Student: The target is a DUF2690 domain-containing protein from Streptomyces.

Target sequence: MRMISTAVATLALAASSLIPATHTTAPHTSAKAPLPTCKGLTCNGLTPEEGGCADNADTLDSRTLGSARVELRYKAACRAAWVRVHGPVGTVGTVANTANPQNTYETRIDRGSDAHSRMVNDMDLKAAACMTVPGAGTVCTDWK

Starting nanobody sequence: EVQLVESGGGLVQAGGSLRLSCVASGISFGFDLEAWYRQPPGNERDWVATIFFESELYADSVKGRFTVSRDNAKNTLYLQMNSLEPEDTATYYCWDNRNEIWGQGTLVTVSS

Predicted structure:
């Protein structure tokens, strides 16, 4: 027969749990991280922030079209890539990988002067980024 | 609604050529990623070639022998296959990334 300890409830009482705490970790956060929360395939479709991949990312390749610029961004710790574009409102960037089947994500500058996409898996794969600027055309990075 | 139909497969001697076509309905090619894949008999599906905007990319095994192209007026993706080898024997599939759809495939058999 269990002894019931006196406990102070909400407002003035605390309760003891006799059951081991469930090991529920918080959902992945986009807070500052030296450690990513995804790698390769598990980064597909996450933003760089959601995957913990945004800080100190590399630019594997870039192209310009007039004053607009497209960057193929990459985080080695995540083995993932995405596109960042700089340009006028309406500029569209698209990233692709060489997965089976291939993945793409788009971004569009809706306000301000830049935008970036969700990530594609780039683990033992190649990726490329393309940018279309309204009234100016399209340019693509190499596949890296 | 959205449909991809491959054609142009068949039996060919080693060293020969074929041109595959993939005709789309319900979508327009030319602004997205389209690709060719192949599945050899009894094996996994392998990537062959991609057209991504104006950029083209090829698997090492086909580079220099195969050419992907797209004709927007005909809404058709092509794969020109030259210097065919028995190892190229497979069912060839067209892939449209925007709609995440495959064609039904066209069989290519390369005899020695």
């Amino acid at each position: 027969m269990r002894m019931i300890s006196t406990a102070v409830a909400t407002l003035a009482l605390a309760a003891s749990s006799l059951i081991p705490a469930t090991h529920t970790t918080a959902p992945h956060t986009s807070a500052k991280a030296p450690l990513p929360t995804c790698k390769g395939l598990t980064c597909n479709g996450l933003t760089p922030e959601e995957g913990g991949c945004a800080d100190n990312a590399d630019t594997l390749d870039s192209r310009t079209l007039g004053s607009a610029r497209v960057e193929l961004r990459y985080k080695a710790a995540c083995r993932a890539a995405w596109v960042r574009v700089h340009g006028p409102v309406g500029t569209v960037g698209t990233v692709a990988n060489t997965a089976n089947p291939q993945n793409t994500y788009e971004t569009r500058i809706d306000r301000g002067s830049d935008a970036h996409s969700r990530m594609v898996n780039d683990m033992d794969l190649k990726a490329a980024a393309c940018m279309t600027v309204p009234g100016a055309g399209t340019v693509c990075t190499d596949w890296k | 609604e959205v449909q991809l139909v491959e054609s142009g497969g068949g039996l060919v001697q080693a060293g020969g050529s074929l041109r595959l076509s993939c005709v789309a309905s319900g979508i327009s090619f030319g602004f997205d990623l389209e690709a060719w894949y192949r599945q050899p008999p009894g094996n996994e599906r392998d990537w062959v070639a991609t057209i991504f905007f104006e950029s083209e990319l090829y698997a090492d095994s086909v580079k220099g022998r195969f050419t992907v192209s797209r004709d927007n007026a005909k809404n058709t993706l092509y794969l020109q296959m030259n210097s065919l080898e028995p190892e190229d024997t497979a069912t060839y599939y067209c892939w449209d990334n925007r709609n995440e759809i495959w064609g039904q495939g066209t069989l290519v058999t390369v005899s020695s």

Tutor: Every structure here is predicted, and every binding outcome is computed from those structures rather than measured.

Student: What does A35I do to the nanobody?

Tutor: Ala35, in CDR1, only grazes the target's Gln102. With isoleucine, predicted affinity falls sharply, and the model cannot place the binder with confidence. There may be too little room for a larger, branched side chain.

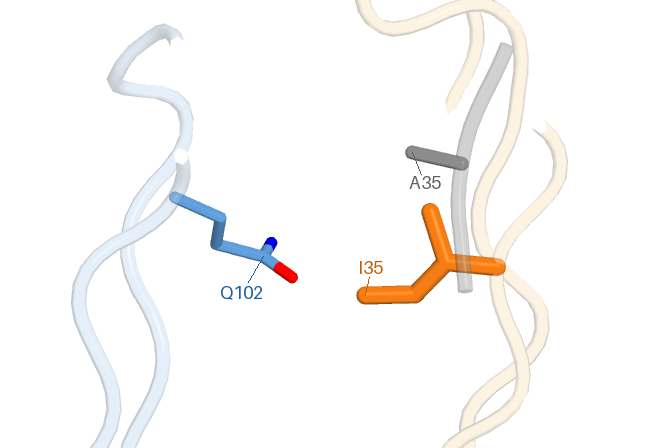
A35I beside the target's Gln102, with the old side chain gray, the new one orange and target residues blue. In every panel, a dashed line is a polar contact in that particular model; the text counts only contacts that most of the models share.

Student: What about L57Y?

Tutor: Leu57, in CDR2, rests against the target's Trp143. The variant is far less likely to bind, by the model, and has no reliable pose. Tyrosine's longer, polar-tipped side chain may fit poorly beside that tryptophan.

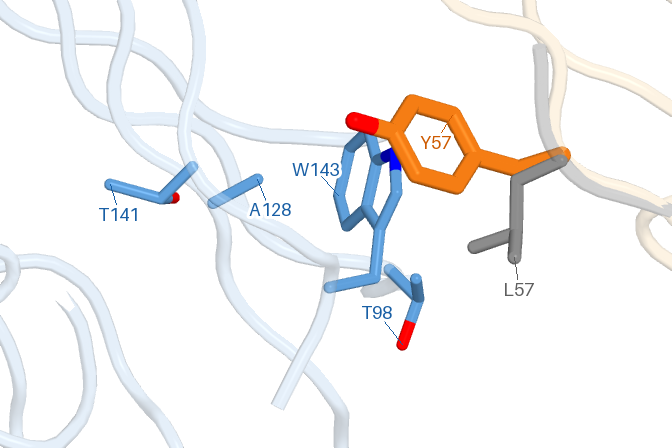
L57Y overlaid on the parent's pose, near the target's Thr98, Ala128, Thr141 and Trp143.

Student: And L33P+F52I?

Tutor: Leu33, in CDR1, touches the target's Gln102 and Thr104. Phe52, in CDR2, covers a broad target patch: Thr94, Val95, Ala96, Ala128, Ala129 and Cys130 on the strands, plus Trp143 in a loop. The pair is predicted to diminish binding greatly, and no convincing complex emerges. Proline could distort the backbone and isoleucine could leave the patch underfilled, but their effects cannot be separated.

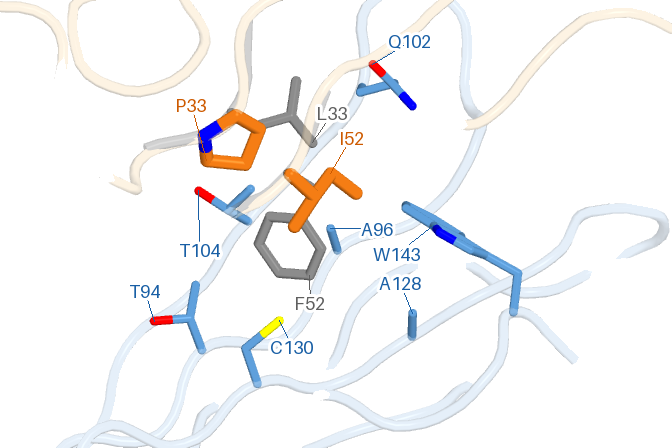
L33P+F52I overlaid on the parent's pose, with target residues including Ala96, Gln102, Thr104 and Trp143.

Student: How does F52I+L57E fare?

Tutor: The binder's Phe52 and Leu57 both lean on the target's Trp143. Predicted affinity is much lower, and the binder's placement is uncertain. Losing the ring, putting a charge against a largely nonpolar surface, or both could be responsible.

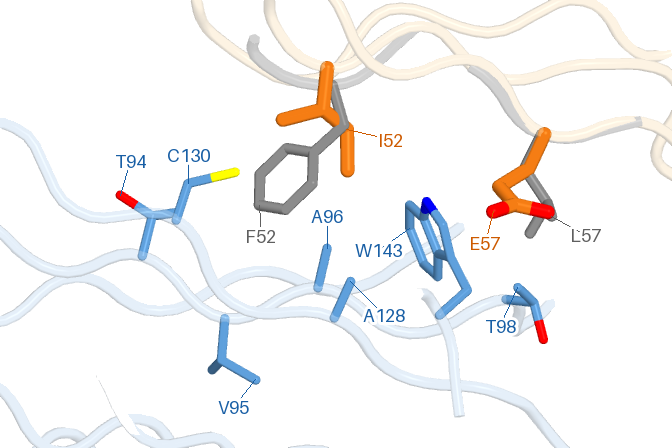
F52I+L57E overlaid on the parent's pose, with target residues including Ala96, Thr98, Cys130 and Trp143.

Student: What happens with T50D+F53Y?

Tutor: Both sit in CDR2. Thr50 touches and hydrogen-bonds to the target's Gln102, while Phe53 lies against the target's Thr94, Cys130 and Thr138. Together the substitutions are expected to reduce affinity severely, leaving no dependable pose. Burying aspartate's charge could be costly, though this variant alone cannot assign blame.

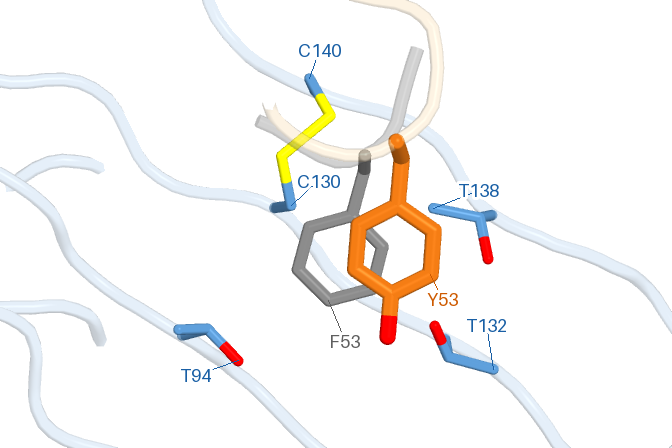
F53Y from this variant, overlaid on the parent's pose near the target's Thr94, Cys130 and Thr138.

Student: What does N97H change?

Tutor: Asn97, in CDR3, hydrogen-bonds to the target's Gln102 backbone and to Thr104, which it also rests against. Predicted affinity falls, though less steeply than in the preceding variants. His97 keeps the Thr104 interactions and touches the target's Asn103, and the binder's Trp95 now reaches Gln102. The backbone hydrogen bond is gone, however, and the added packing apparently does not make up for it.

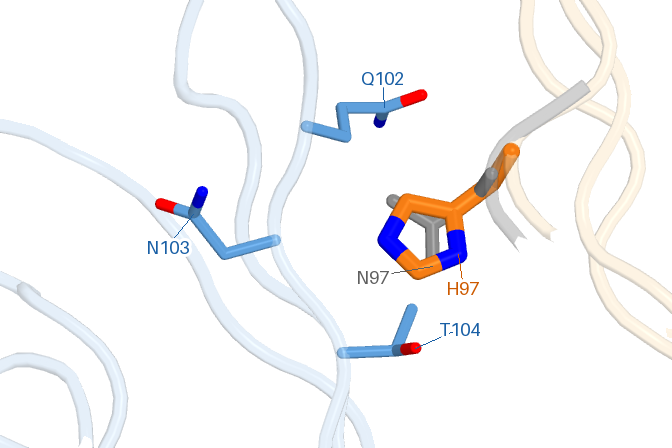
N97H with the target's Gln102, Asn103 and Thr104.

Student: What about F52L?

Tutor: Phe52 spans the target patch around Ala96, Cys130 and Trp143. Leucine is predicted to diminish binding strongly, and the model finds no trustworthy pose. Since leucine is also hydrophobic, the ring's flat shape and reach probably matter.

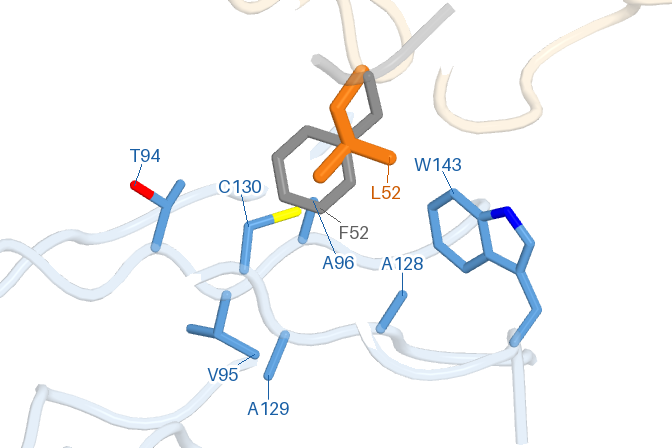
F52L with target residues including Thr94, Ala96, Cys130 and Trp143.

Student: And W95I?

Tutor: Trp95, in CDR3, sits against Pro101 in a target loop. This variant is much less likely to bind, by the model, which cannot settle on a placement. Aromatic faces often stack well on proline, and isoleucine presumably cannot replace that contact.

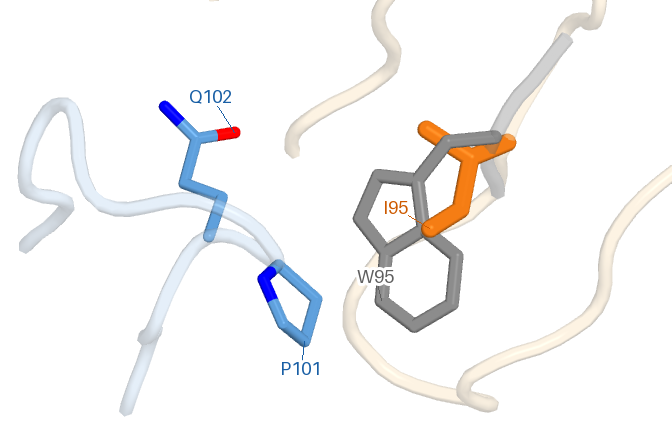
W95I with the target's Pro101 and Gln102.

Student: What does F53Y do by itself?

Tutor: The parent is still the starting design, where Phe53 touches the target's Thr94, Cys130 and Thr138. Predicted affinity rises, and this variant becomes the parent. Tyr53 keeps those contacts, reaches the target's Cys140 and hydrogen-bonds to Thr94. Elsewhere in the binder, Phe31 meets Thr138, and Glu54 touches Cys140 and bonds to its backbone, although Phe52 loses the target's Ala128 and Ala129. The new hydrogen bonds plausibly explain the gain. This also points to Asp50 as the problem in T50D+F53Y.

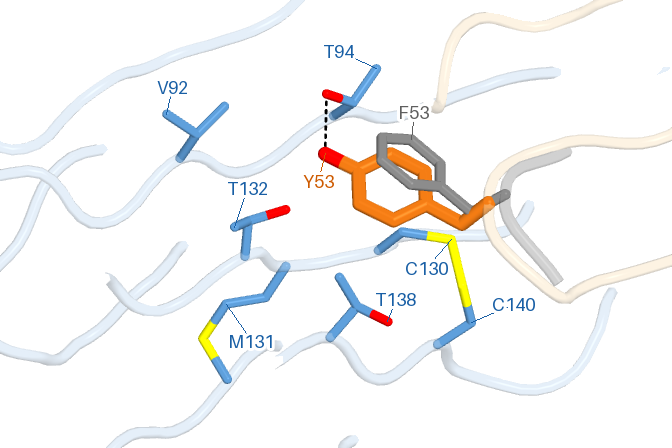
F53Y with target residues including Thr94, Cys130, Thr138 and Cys140.

Student: How does L33F fare on this parent?

Tutor: Leu33 nestles against the target's Gln102 and Thr104. Phenylalanine is expected to reduce affinity greatly. There is no reliable complex to inspect, but the ring may be too bulky for this spot.

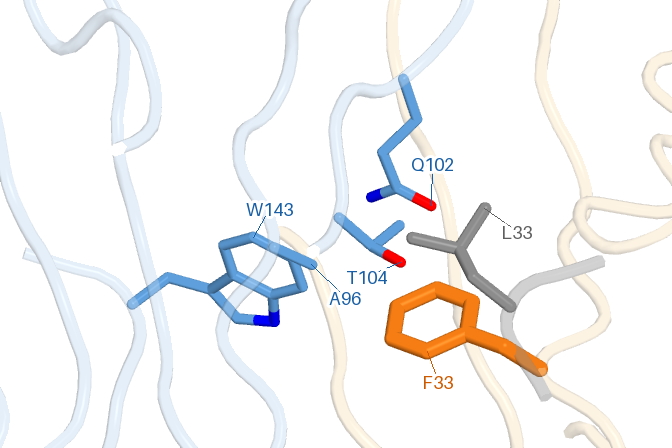
L33F with the target's Ala96, Gln102, Thr104 and Trp143.

Student: What about F52L with Tyr53 in place?

Tutor: Here Phe52 contacts the target's Thr94, Ala96, Cys130 and Trp143. Predicted affinity is again far lower. Leu52 retains only Cys130. The binder also loses the hydrogen bonds gained by Tyr53 and Glu54, along with Phe31's contact, suggesting that the Phe52 ring helps position its neighbours.

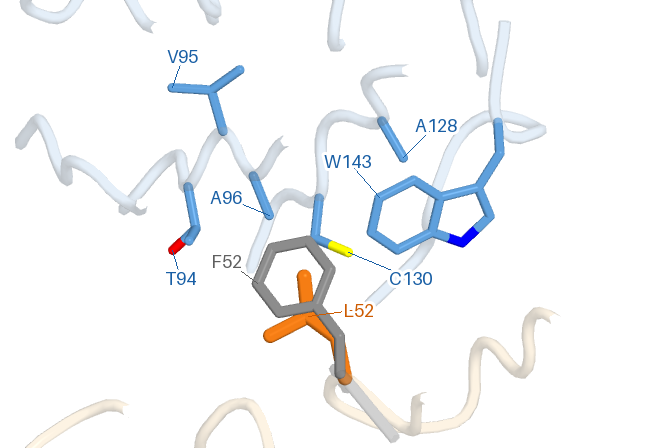
F52L with target residues including Thr94, Ala96, Cys130 and Trp143.

Student: And Y53L?

Tutor: Tyr53 hydrogen-bonds to the target's Thr94 and lies across it, Cys130, Thr138 and Cys140. With leucine, predicted affinity falls steeply and the pose becomes uncertain. The missing hydroxyl is unlikely to be the whole explanation, since the original phenylalanine lacks one too. Leucine's particular shape may suit this site poorly.

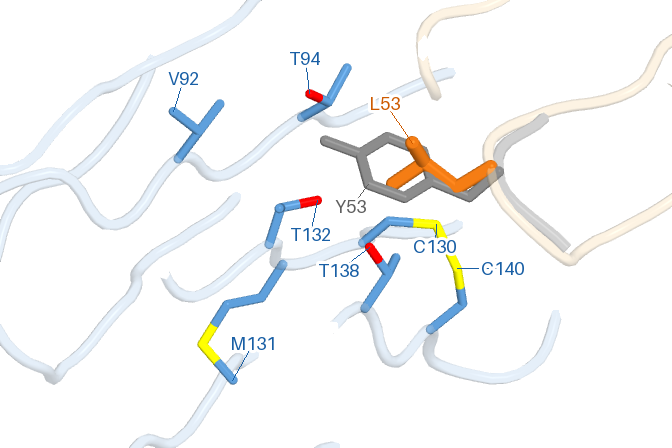
Y53L with target residues including Thr94, Cys130, Thr138 and Cys140.

Student: What happens with T50H+N97K?

Tutor: The binder's Thr50 hydrogen-bonds to the target's Gln102, and Asn97 to that residue's backbone and the target's Thr104. The pair is predicted to diminish binding heavily, with no credible placement. Both replacements are larger and could disrupt the close polar contacts around Gln102, but either might dominate.

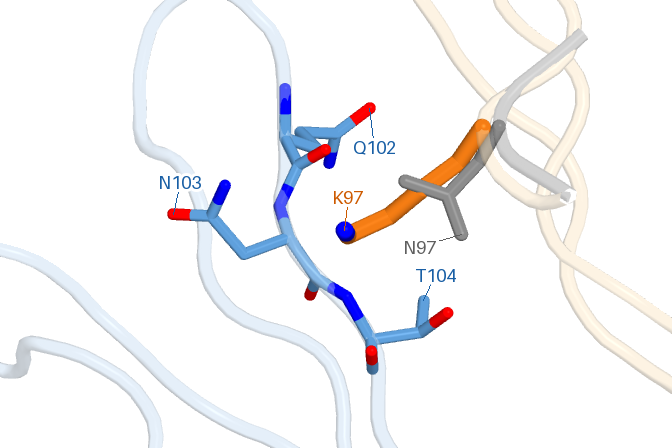
N97K from this variant, overlaid on the parent's pose beside the target's Gln102, Asn103 and Thr104.

Student: How about Y53L+N97Q?

Tutor: Tyr53 works on the target's Thr94 and its neighbours, and Asn97 on the target's Gln102 and Thr104. By the model, this variant is far less likely to bind, and its pose is unresolved. Y53L alone already causes a large predicted loss, so we learn only that glutamine does not rescue it.

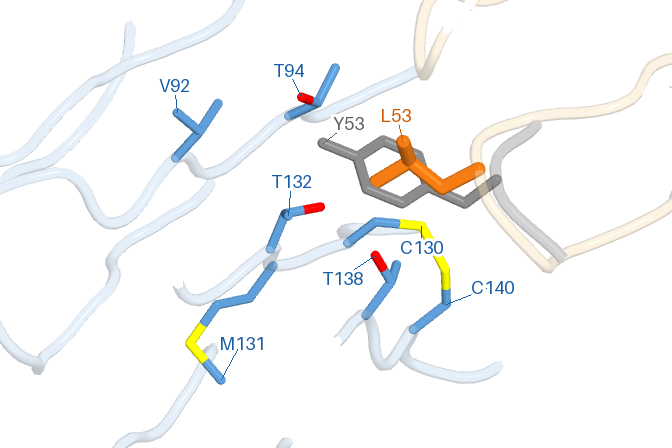
Y53L from this variant, with target residues including Thr94, Cys130 and Cys140.

Student: What does S55R do?

Tutor: Ser55, in CDR2, touches the target's Cys140 and hydrogen-bonds to its Trp143. Arginine is expected to reduce affinity by a wide margin. It contacts the target's Thr138 and Cys140 but loses the bond to Trp143, and the binder's Tyr53 loses its bond to Thr94. A long, charged side chain probably cannot reproduce serine's short-range geometry.

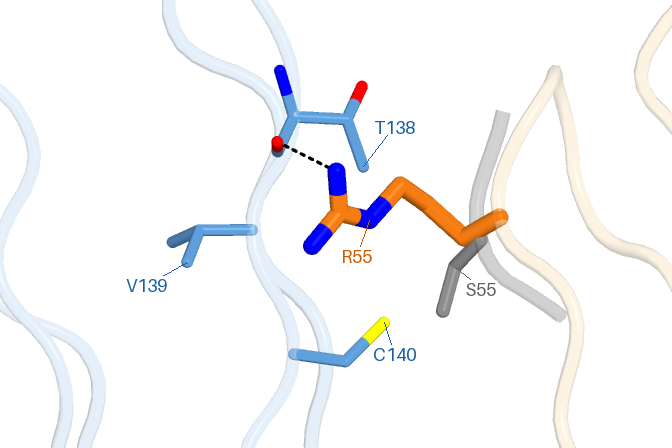
S55R with the parent overlaid on the variant's pose, beside the target's Thr138, Val139 and Cys140.

Student: And T50L+Y53T?

Tutor: Thr50 hydrogen-bonds to the target's Gln102, while Tyr53 bonds to the target's Thr94 and also covers Cys130, Thr138 and Cys140. The pair is predicted to boost binding, and both substitutions pass into the new parent.

Those hydrogen bonds disappear, but Leu50 now bridges the target's Gln102 and Trp143, and Thr53 still touches Cys130 and Thr138. In CDR1, Asp32 gains packing and a hydrogen bond with the target's Thr104, while Phe31 leaves Thr138. The framework's Tyr37 shifts its hydrogen bond from the backbone of Gln102 to the side chain and loses contact with the target's Asn100. Leucine's nonpolar packing on Trp143 is a plausible contributor, but neither substitution is tested alone, so the credit belongs to the pair.

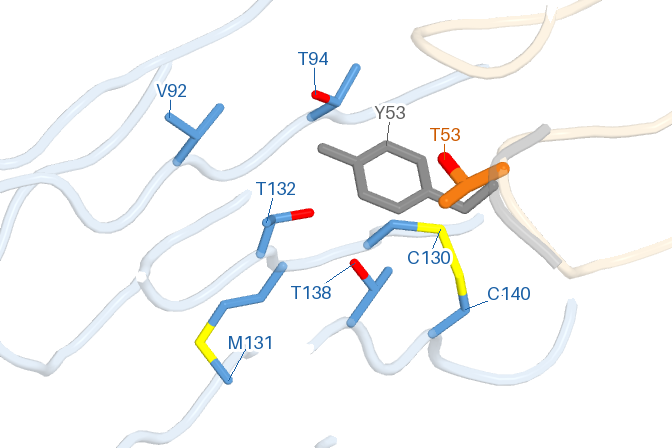
Y53T from this variant, with target residues including Thr94, Cys130, Thr138 and Cys140.

Student: What about D32T+F52W?

Tutor: Asp32 touches and hydrogen-bonds to the target's Thr104, and in this parent Phe52 covers its whole original patch, including Ala128 and Ala129. Predicted affinity is much lower, so the parent stays. Thr32 makes no consistent target contact, whereas Trp52 touches the same residues as phenylalanine.

The binder's Phe31, Leu33 and Leu57 gain contacts with the target's Thr138, Trp143 and Lys126, respectively, while Thr53 and Asn97 lose packing with the target's Cys130 and Gln102. The lost Asp32 bond, crowding by the larger ring, or both may outweigh the additions.

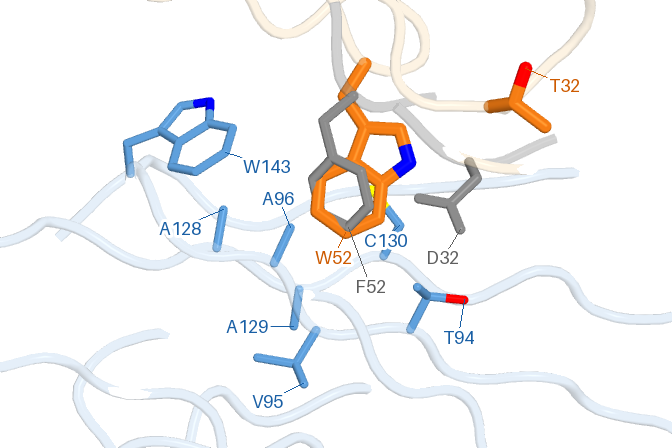
D32T+F52W with target residues including Thr94, Ala96, Cys130 and Trp143.

Student: Which design is best overall?

Tutor: It is the one carrying T50L+F53T relative to the start, with position 53 having passed through tyrosine. Its predicted affinity is far higher than the starting design's, and its interface is modelled with confidence.

Final sequence: EVQLVESGGGLVQAGGSLRLSCVASGISFGFDLEAWYRQPPGNERDWVALIFTESELYADSVKGRFTVSRDNAKNTLYLQMNSLEPEDTATYYCWDNRNEIWGQGTLVTVSS

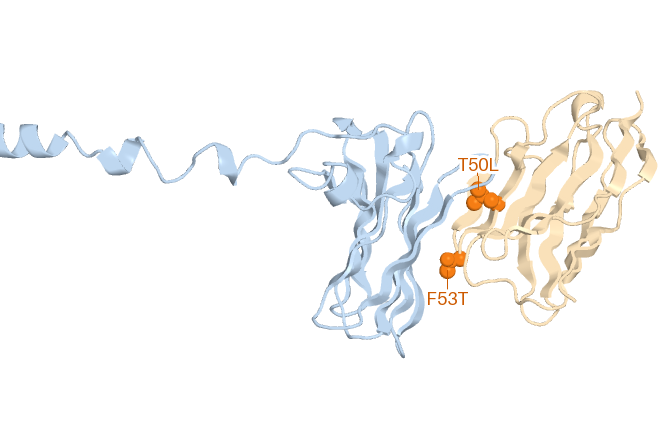
The final complex, with the target pale blue, the binder pale orange and the side chains changed by T50L+F53T as orange spheres.

Student: So what does this target want from a binder?

Tutor: The predictions favor phenylalanine at binder position 52, spread over the target patch around Ala96, Cys130 and Trp143. Around that tryptophan they favor the binder's Leu57 and a small hydrogen-bonding Ser55, plus Leu50 when paired with Thr53. Position 53 need not be aromatic in that pairing, though alongside Thr50, tyrosine is preferred to phenylalanine.

Along the target's stretch from Thr98 to Thr104, they favor an aromatic Trp95 against Pro101, a moderately sized Leu33, and short polar side chains, Asn97 and probably Asp32, bonding to Thr104. The framework's Tyr37, Arg45, Asp46 and Trp47 also contact this stretch, but no variant tests them.

They argue against leucine at 52 or 53, isoleucine at 95, and the bulkier Phe33, Ile35, Arg55, Tyr57 and His97. Aspartate at 50 also looks unfavorable, while replacements such as Trp52, Glu57 and Lys97 are only suspect, since they appear solely in pairs.